# Changing a minibinder against an SprT-like domain

The target is an SprT-like domain-containing protein from Amniota.

Target sequence: MHLAARNCSITPDPGDLTLSSGTHVLPEKIEIIWNKKMLRTAGLCTTNEIKQPKRQRYAKISISPKVCDSADRIRDTLIHEICHAASWLLDGIRDSHGISWQYYAQKCNSVHPELPKVTRCHNYTIHYKIYYECMLCKYRIGRYTRSLNTERFICAKCKGHLVLLPLFRKDGTPIVPYVRPFAKYVQENYRAVFNGTAGISHGNVMKRLSKDYFASKQKANP

Starting binder: QKTFEEQLDEVEERRNRRNGGTRTHRYQYSDPALDIVEFTDEELERILDGEEDADEFADVRRLQ

Computed backbone of the complex, before any changes:
Amino acid sequence: MHLAARNCSITPDPGDLTLSSGTHVLPEKIEIIWNKKMLRTAGLCTTNEIKQPKRQRYAKISISPKVCDSADRIRDTLIHEICHAASWLLDGIRDSHGISWQYYAQKCNSVHPELPKVTRCHNYTIHYKIYYECMLCKYRIGRYTRSLNTERFICAKCKGHLVLLPLFRKDGTPIVPYVRPFAKYVQENYRAVFNGTAGISHGNVMKRLSKDYFASKQKANP
Amino acid sequence: QKTFEEQLDEVEERRNRRNGGTRTHRYQYSDPALDIVEFTDEELERILDGEEDADEFADVRRLQ
Repeated sequence: MHLAARNCSITPDPGDLTLSSGTHVLPEKIEIIWNKKMLRTAGLCTTNEIKQPKRQRYAKISISPKVCDSADRIRDTLIHEICHAASWLLDGIRDSHGISWQYYAQKCNSVHPELPKVTRCHNYTIHYKIYYECMLCKYRIGRYTRSLNTERFICAKCKGHLVLLPLFRKDGTPIVPYVRPFAKYVQENYRAVFNGTAGISHGNVMKRLSKDYFASKQKANP
Repeated sequence: QKTFEEQLDEVEERRNRRNGGTRTHRYQYSDPALDIVEFTDEELERILDGEEDADEFADVRRLQ
């Protein structure tokens, strides 16, 4: 794949698209790396400048191997990030998705009409291994690992409590996660308490659940 | 309330002043829902370094 707006040289990791240029419009190479810590972001362009002994501008493009799982995704993400690199390396501008980035994005699409429109955001479907579910709105939140602390984070959409969903084996049977006794009590009773008092906050729901749980433990026959 | 890009720019400026060099930020496919998130400086620095993914904050909020 070649950026017709400005000739450039790109040396991606194995299995990536390779682009090279024989001109001096861009620096000889833009460093391109994989970054496994980019779990939902497709790409990143880091810009830098060394002032001594002579001013030199640098750019590095990071690509997510988890989001960009196809050649098309890699291509589209690289073009997006190269527009950032061109804005910096050629014009010295760091405008995020401002006028300079838009100029190069539009120029790429103009010169290469076979390419998809260069956009600010991707709509890639991301296949997570672990899902949490909001107990109020049932919206599902994906993660690659069991990294979300449900005592510290709530649903952005409705501010409801989040619970970890069961995993499934290849044969379709559920793997039931271990859930601490109080966490299980919360999962089973949160919605009833929230709905039983109009306007109750998450914090007050949790205080009520804690009181109810410990009262119920005192009545339980050991 | 400051946008995600404004928060990043401010932290990067402070870091660059502290370190005496020129460093910059980068953005790509960032979810606009991030503009209402109040990030800590530590989180923003990890995002600038590619050690934290800001887009994972688009679907959750921290409890206050």

All structures and outcomes here are computed predictions, not laboratory measurements.

## 1. Thr24, Arg26 and Phe57

What happens when the binder has asparagine in place of Thr24, tryptophan in place of Arg26 and isoleucine in place of Phe57? Thr24 only grazes the target, Arg26 rests against target Leu44 and Thr46, and Phe57 meets target Phe153.

The mutant is a poorer predicted binder, so the starting design stays. The binder shifts, Asn24 makes little contact, Trp26 moves to target Cys121, and Ile57 has no lasting partner. Losing the aromatic pairing may contribute.

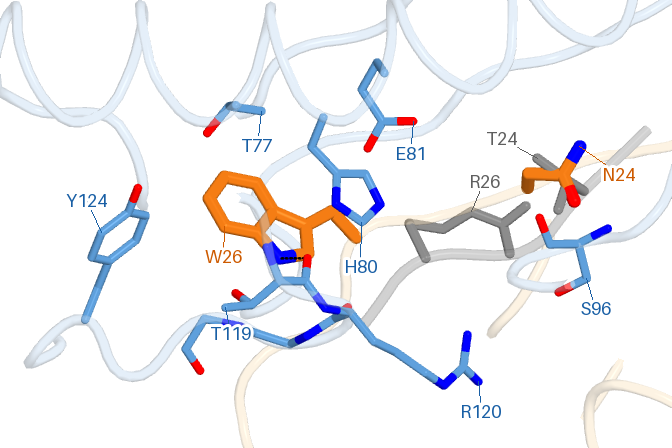
Tryptophan at 26 and asparagine at 24 (orange) overlay the old side chains (gray), with target residues including His80, Ser96 and Cys121 in blue. Dashes in these pictures mark polar contacts in a single prediction; the text goes by what most predictions agree on, which may be fewer bonds.

## 2. Glu5, Glu56 and Phe57

Does it help to put arginine in place of both Glu5 and Glu56, and leucine in place of Phe57? Glu5 pairs with target Arg120 and hydrogen-bonds to Ser96, Glu56 touches target Leu39 and Arg143, and Phe57 meets target Phe153.

This is a much poorer predicted binder, with no reliable placement. The target's arginines may repel the new positive charges.

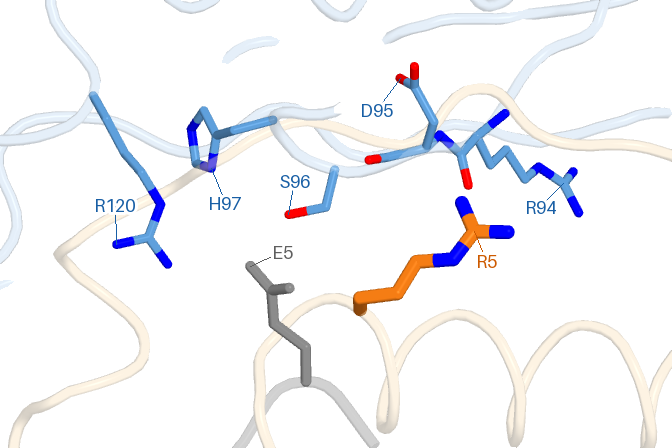
Arginine in place of Glu5, on the earlier pose, with target Ser96 and Arg120.

## 3. Arg23, Gln28 and Glu56

What about glycine in place of Arg23, arginine in place of Gln28 and leucine in place of Glu56? Arg23 makes little contact, Gln28 lies against target Thr41 and Leu44, and Glu56 against target Leu39 and Arg143.

The result is a much poorer predicted binder whose position is uncertain. Flexible glycine may loosen the binder's first strand.

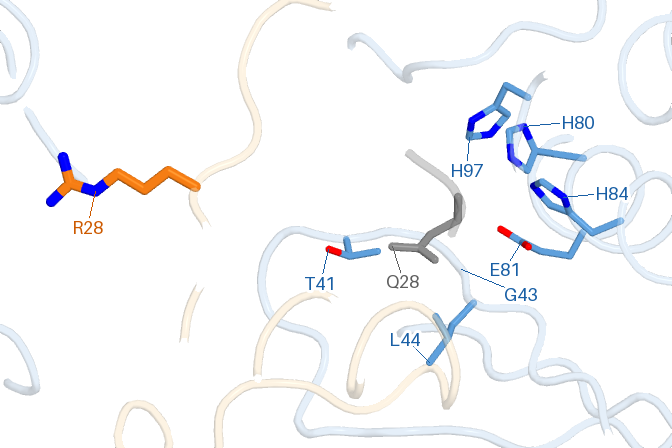
Arginine in place of Gln28, on the earlier pose, with target Thr41 and Leu44.

## 4. Thr24 and Asp59

Is there room for methionine in place of Thr24 and tryptophan in place of Asp59? Thr24 is scarcely engaged, whereas Asp59 forms salt bridges with target Arg40 and Arg143 and a backbone hydrogen bond with Ala156.

A much poorer predicted binder results, without a dependable pose. Tryptophan may be too bulky for this site.

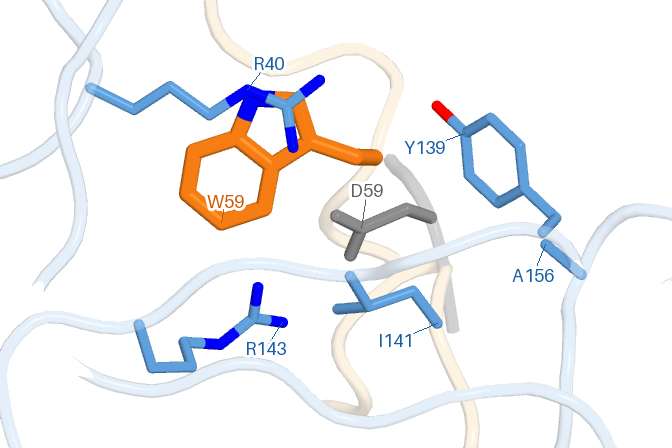
Tryptophan in place of Asp59, on the earlier pose, with target Arg40, Ile141 and Arg143.

## 5. Phe57 and Ala58

How does the binder fare with valine in place of Phe57 and leucine in place of Ala58? Phe57 leans on target Phe153, while Ala58 brushes target Arg40 and Ala156.

It becomes a much poorer predicted binder and cannot be placed reliably. Another setback without Phe57 suggests that its ring matters, though it never changes alone.

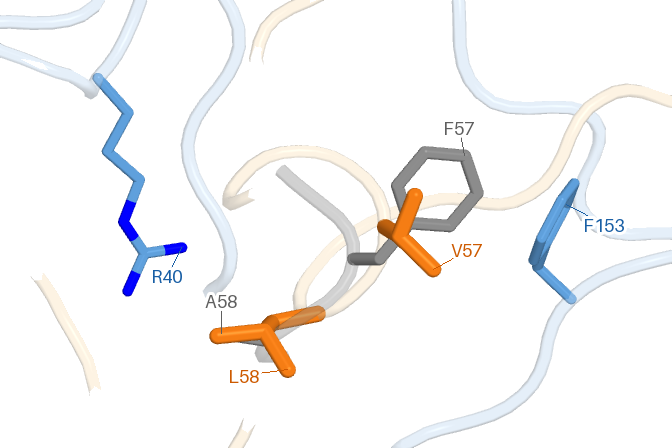
Valine at 57 and leucine at 58, on the earlier pose, with target Arg40 and Phe153.

## 6. Glu56 and Asp59

What follows from asparagine in place of both Glu56 and Asp59? Both acids contact target Arg143, and Asp59 also pairs with target Arg40.

The mutant is a poorer predicted binder. In a shifted pose, Asn56 hydrogen-bonds to target Ser147 and Asn59 to target Tyr139. The salt bridges at 59 vanish, but distant contacts also rearrange, so lost charge need not be the cause.

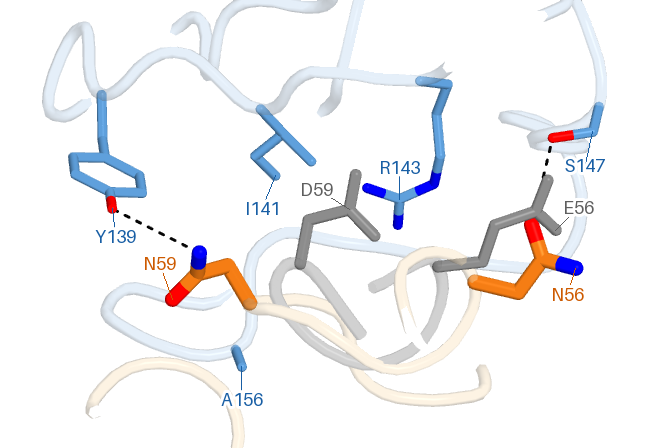
Asparagines at 56 and 59, with target Tyr139, Arg143 and Ser147.

## 7. Arg23 and Glu56

What comes of tyrosine in place of Arg23 and alanine in place of Glu56? Arg23 skims target Thr46, Asn48 and Arg94, while Glu56 touches target Leu39 and Arg143.

This better predicted binder becomes the best design so far, and both changes carry forward. Tyr23 lies against target Arg94 and hydrogen-bonds through its backbone to target Thr47, while Ala56 makes little contact. The pose shifts, seating binder Tyr27 in a pocket around target His80 and His122. The ring at 23 may help align the binder's strand with the target's.

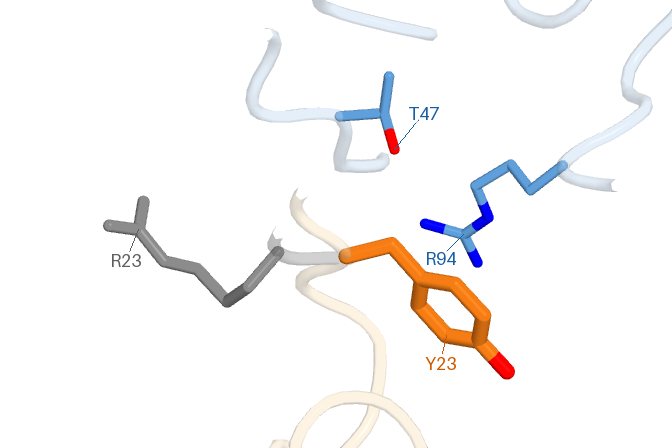
Tyrosine in place of Arg23, with target Thr47 and Arg94.

## 8. His25 and Gly50

Would methionine in place of His25 and tryptophan in place of Gly50 help? His25 pairs backbones with target Cys45 and touches His84 and Ser96. Gly50 grazes target Lys37 and Leu39.

Compared with the best design so far, this is a much poorer predicted binder, lacking a trustworthy pose. Either losing the ring at 25 or crowding the loop at 50 could be responsible.

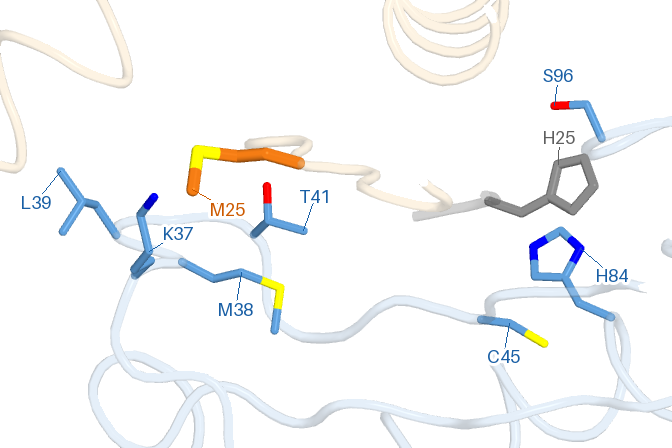
Methionine in place of His25, on the earlier pose, with target Cys45, His84 and Ser96.

## 9. Asp49 and Arg61

What do methionine in place of Asp49 and phenylalanine in place of Arg61 do? Asp49 hardly reaches target Lys37. Arg61 pairs backbones with target Ile154 and sits near the target's similarly charged Lys159.

They make a poorer predicted binder. Met49 finds no steady partner, while Phe61 keeps the backbone bond and rests on target Ile154 and Lys159. These contacts do not explain the decline.

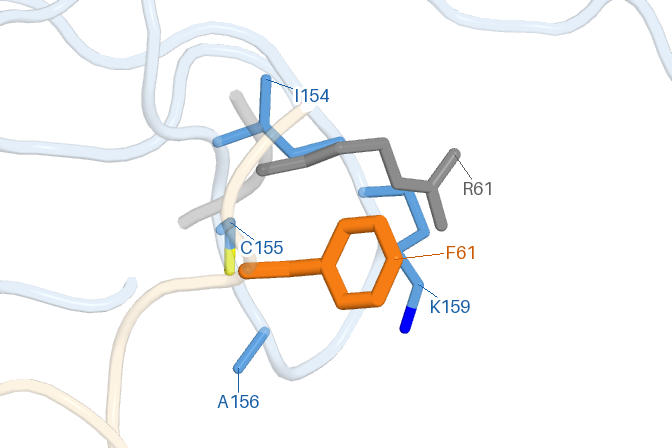
Phenylalanine in place of Arg61, with target Ile154 and Lys159.

## 10. Arg26, Tyr27 and Arg61

How about glutamate in place of Arg26, isoleucine in place of Tyr27 and leucine in place of Arg61? Arg26 touches target Thr41 and Leu44, and Arg61 bonds to target Ile154. Tyr27 fills its pocket, hydrogen-bonding to target Thr119 and, through its backbone, to Ala42, Gly43 and Glu81.

The mutant is a much poorer predicted binder. Glu26 retains target Leu44 and Leu61 retains target Ile154, but Ile27 loses nearly all contact. The vacated pocket is a likely cause.

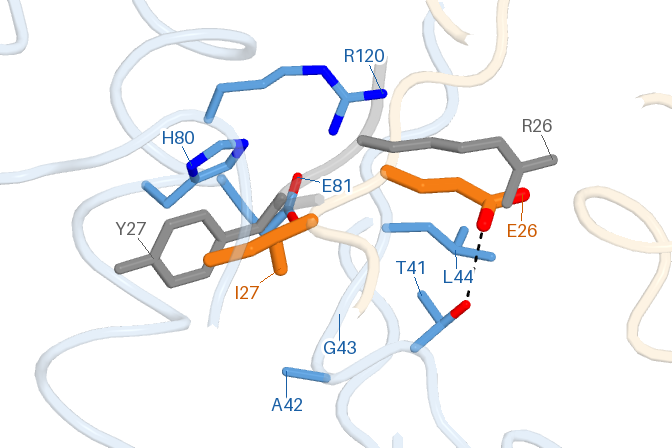
Glutamate at 26 and isoleucine at 27, with target Ala42, Leu44 and His80.

## 11. Glu5 and Arg26

Do phenylalanine in place of Glu5 and leucine in place of Arg26 suit this surface? Glu5 lies against target Arg120 and Cys121, and Arg26 against target Thr41 and Leu44.

Together they give a much poorer predicted binder. Both new residues keep those partners, and although binder His25 loses target Ser96, the contacts leave so large a drop unexplained.

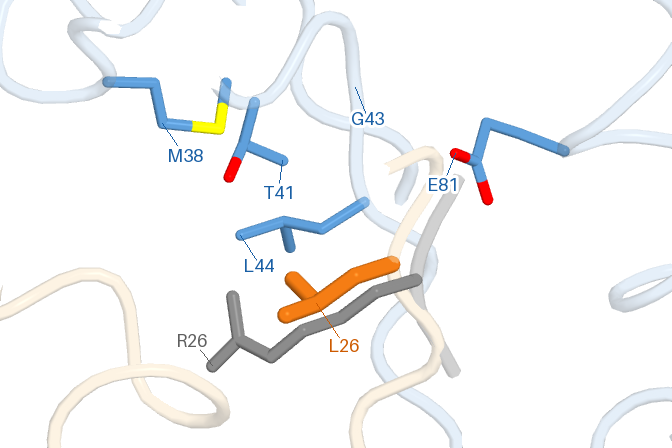
Leucine in place of Arg26, with target Thr41 and Leu44.

## 12. His25 and Asp59

What is the effect of isoleucine in place of His25 and glutamate in place of Asp59? His25 touches target His84 and Ser96, while Asp59 contacts target Ile141, Arg143 and Ala156.

This is a much poorer predicted binder, and its placement is uncertain. Position 25 may need a flat ring, although the longer acid at 59 could also fit badly.

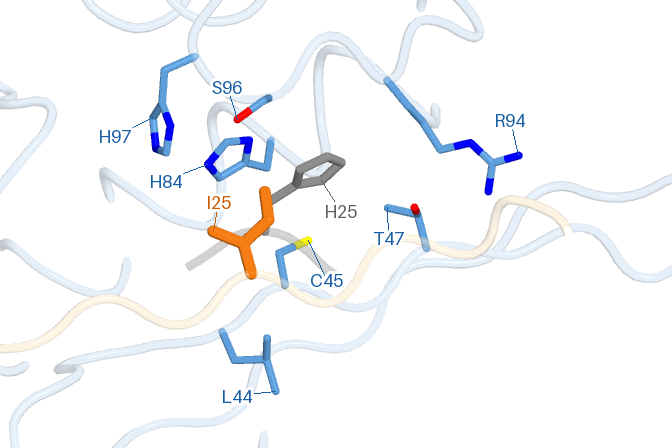
Isoleucine in place of His25, on the earlier pose, with target His84 and Ser96.

## 13. Glu12, Tyr27 and Asp55

What happens with histidine in place of Glu12, glycine in place of Tyr27 and asparagine in place of Asp55? Glu12 skims target Leu44, Tyr27 occupies its pocket, and Asp55 bonds to target Arg40 and Tyr128.

The outcome is a much poorer predicted binder in a shifted pose. His12 has no steady partner, Asn55 loses the salt bridge, and Gly27 keeps only a backbone bond to target Gly43. Emptying the pocket again seems the likeliest cause.

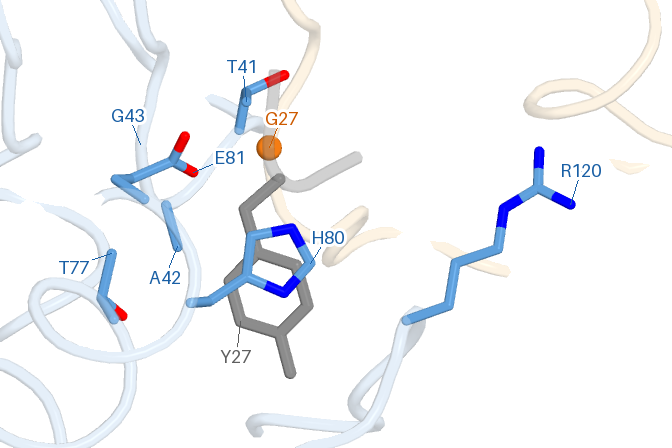
Glycine in place of Tyr27, with target Gly43, Thr77 and His80.

## 14. Ala56 and Leu63

Do proline in place of Ala56 and lysine in place of Leu63 matter? Ala56 brushes target Arg143, and Leu63 rests against target Arg152 and Ile154.

Predicted binding is about the same, and neither change is kept. Pro56 stays peripheral, while Lys63 preserves a backbone bond to target Arg152 and contact with Ile154. Lysine's long hydrocarbon stem may stand in for leucine.

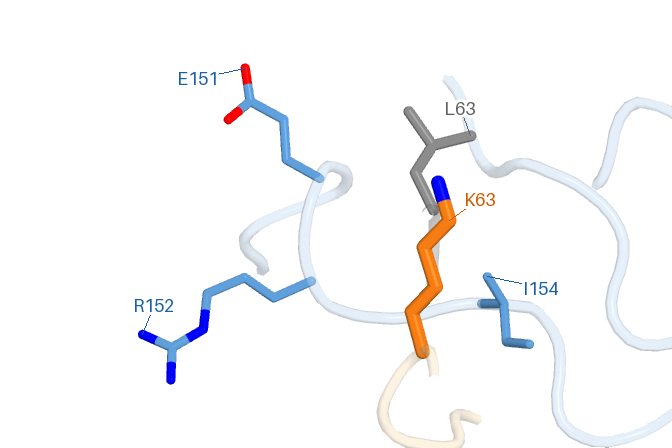
Lysine in place of Leu63, with target Glu151, Arg152 and Ile154.

## 15. His25, Gln28 and Arg61

What about tyrosine in place of His25, arginine in place of Gln28 and lysine in place of Arg61? The old residues pair backbones with target Cys45, His122 and Ile154, respectively, and His25 touches target His84 and Ser96.

The mutant is a better predicted binder, and all three changes carry forward. Those contacts persist, while Tyr25 also lies against target Arg94 and hydrogen-bonds to its backbone, and Lys61 reaches target Ala156. A longer aromatic side chain at 25 plausibly helps, though its share cannot be separated.

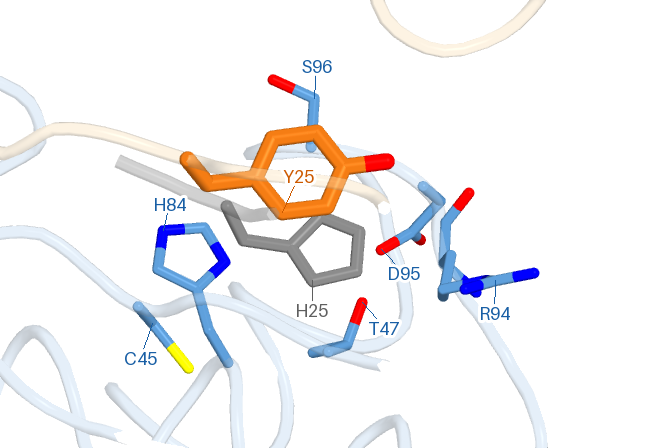
Tyrosine in place of His25, with target His84, Arg94 and Ser96.

## 16. Asp55 and Asp59

How does the loop respond to proline in place of both Asp55 and Asp59? Asp55 now touches target Phe153, and Asp59 forms salt bridges with target Arg40 and Arg143.

It yields a comparable predicted binder, so the aspartates stay. Pro55 still meets target Phe153, and Pro59 retains target Tyr139, Ile141 and Ala156 without the salt bridges. Compact fit may matter more than charge here.

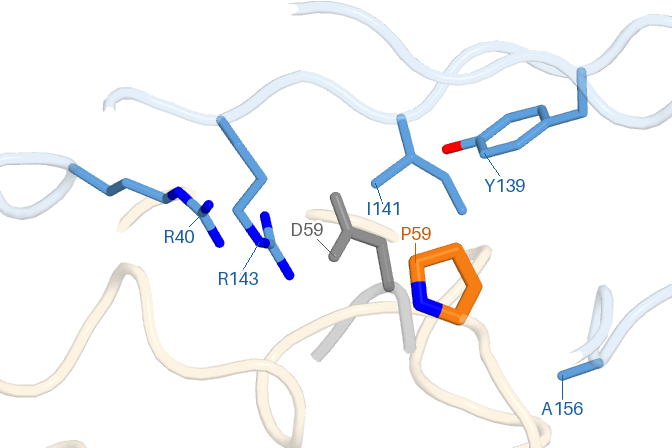
Proline in place of Asp59, with target Tyr139, Ile141 and Ala156.

## 17. Ile36 and Glu51

What results from aspartate in place of Ile36 and serine in place of Glu51? Ile36 leans on target Lys157, and Glu51 contacts target Met38 and Thr41.

A better predicted binder emerges, and both changes are kept. Asp36 has no lasting contact and Ser51 only grazes target Leu39, while binder Ala54 gains target Phe153. The loop may settle differently, but the changed residues' contacts do not explain the gain.

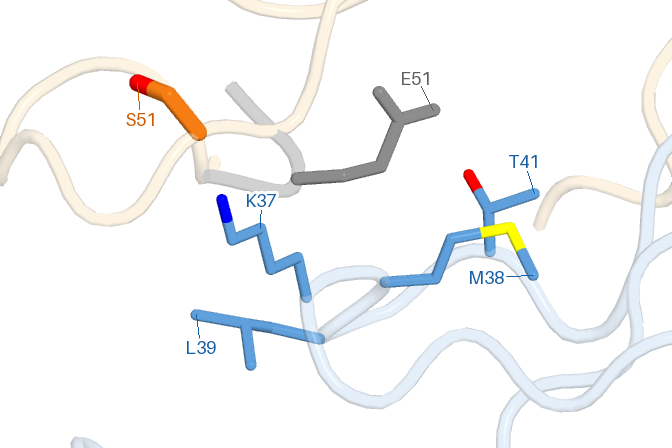
Serine in place of Glu51, with target Met38, Leu39 and Thr41.

## 18. Glu13 and Leu34

Would aspartate in place of Glu13 and phenylalanine in place of Leu34 help? Glu13 brushes target Ser96, and Leu34 skims target Tyr139 and Ala156.

Predicted binding is essentially unchanged, and the mutant is set aside. Asp13 has no steady partner and Phe34 hardly reaches target Tyr139, so both probably lie too far out to matter much.

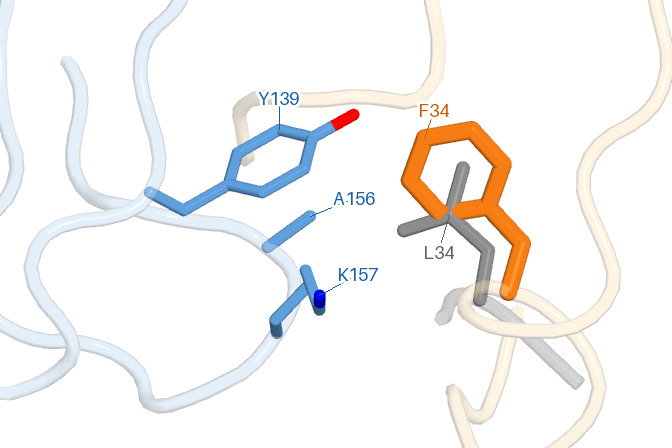
Phenylalanine in place of Leu34, with target Tyr139, Ala156 and Lys157.

## What this target wants from a binder

The best design overall is mutant 17, a far better predicted binder than the start. It carries Tyr23, Tyr25, Arg28, Asp36, Ser51, Ala56 and Lys61.

Final binder: QKTFEEQLDEVEERRNRRNGGTYTYRYRYSDPALDDVEFTDEELERILDGSEDADAFADVKRLQ

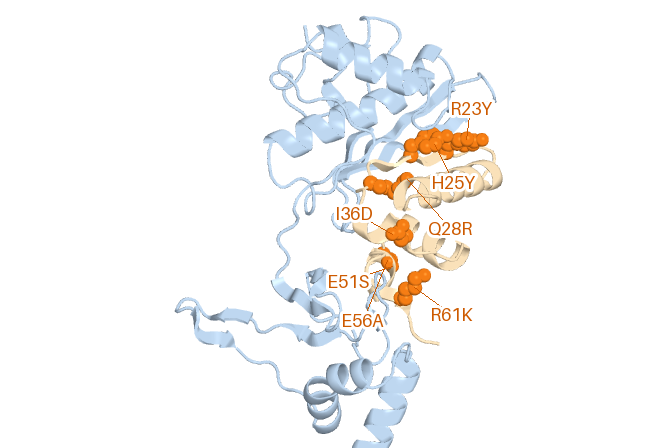
The final complex, with the target pale blue, the binder pale orange and side chains that differ from the start as orange spheres.

The predictions favor a binder strand that pairs with the target's backbone between Ala42 and Thr47 and presents alternating aromatic side chains. Tyr23 meets target Arg94, Tyr25 meets target His84, Arg94 and Ser96, and Tyr27 fills the pocket around target His80 and His122.

They also favor a second anchor near the binder's C-terminus. Phe57 ends up against target Leu39, Arg40, Tyr128 and Arg143, a compact aspartate or proline at 59 fits beside target Ile141, and the untested Val60 covers the target's hydrophobic Ile141, Leu148 and Phe153. Positions 61 and 63 supply backbone bonds, with lysine accepted at either.

The predictions disfavor losing the rings at binder positions 25, 27 and 57, replacing Arg26, enlarging residue 59 and putting hydrophobic residues at 61. Because every mutant combines changes, each of these preferences remains an inference.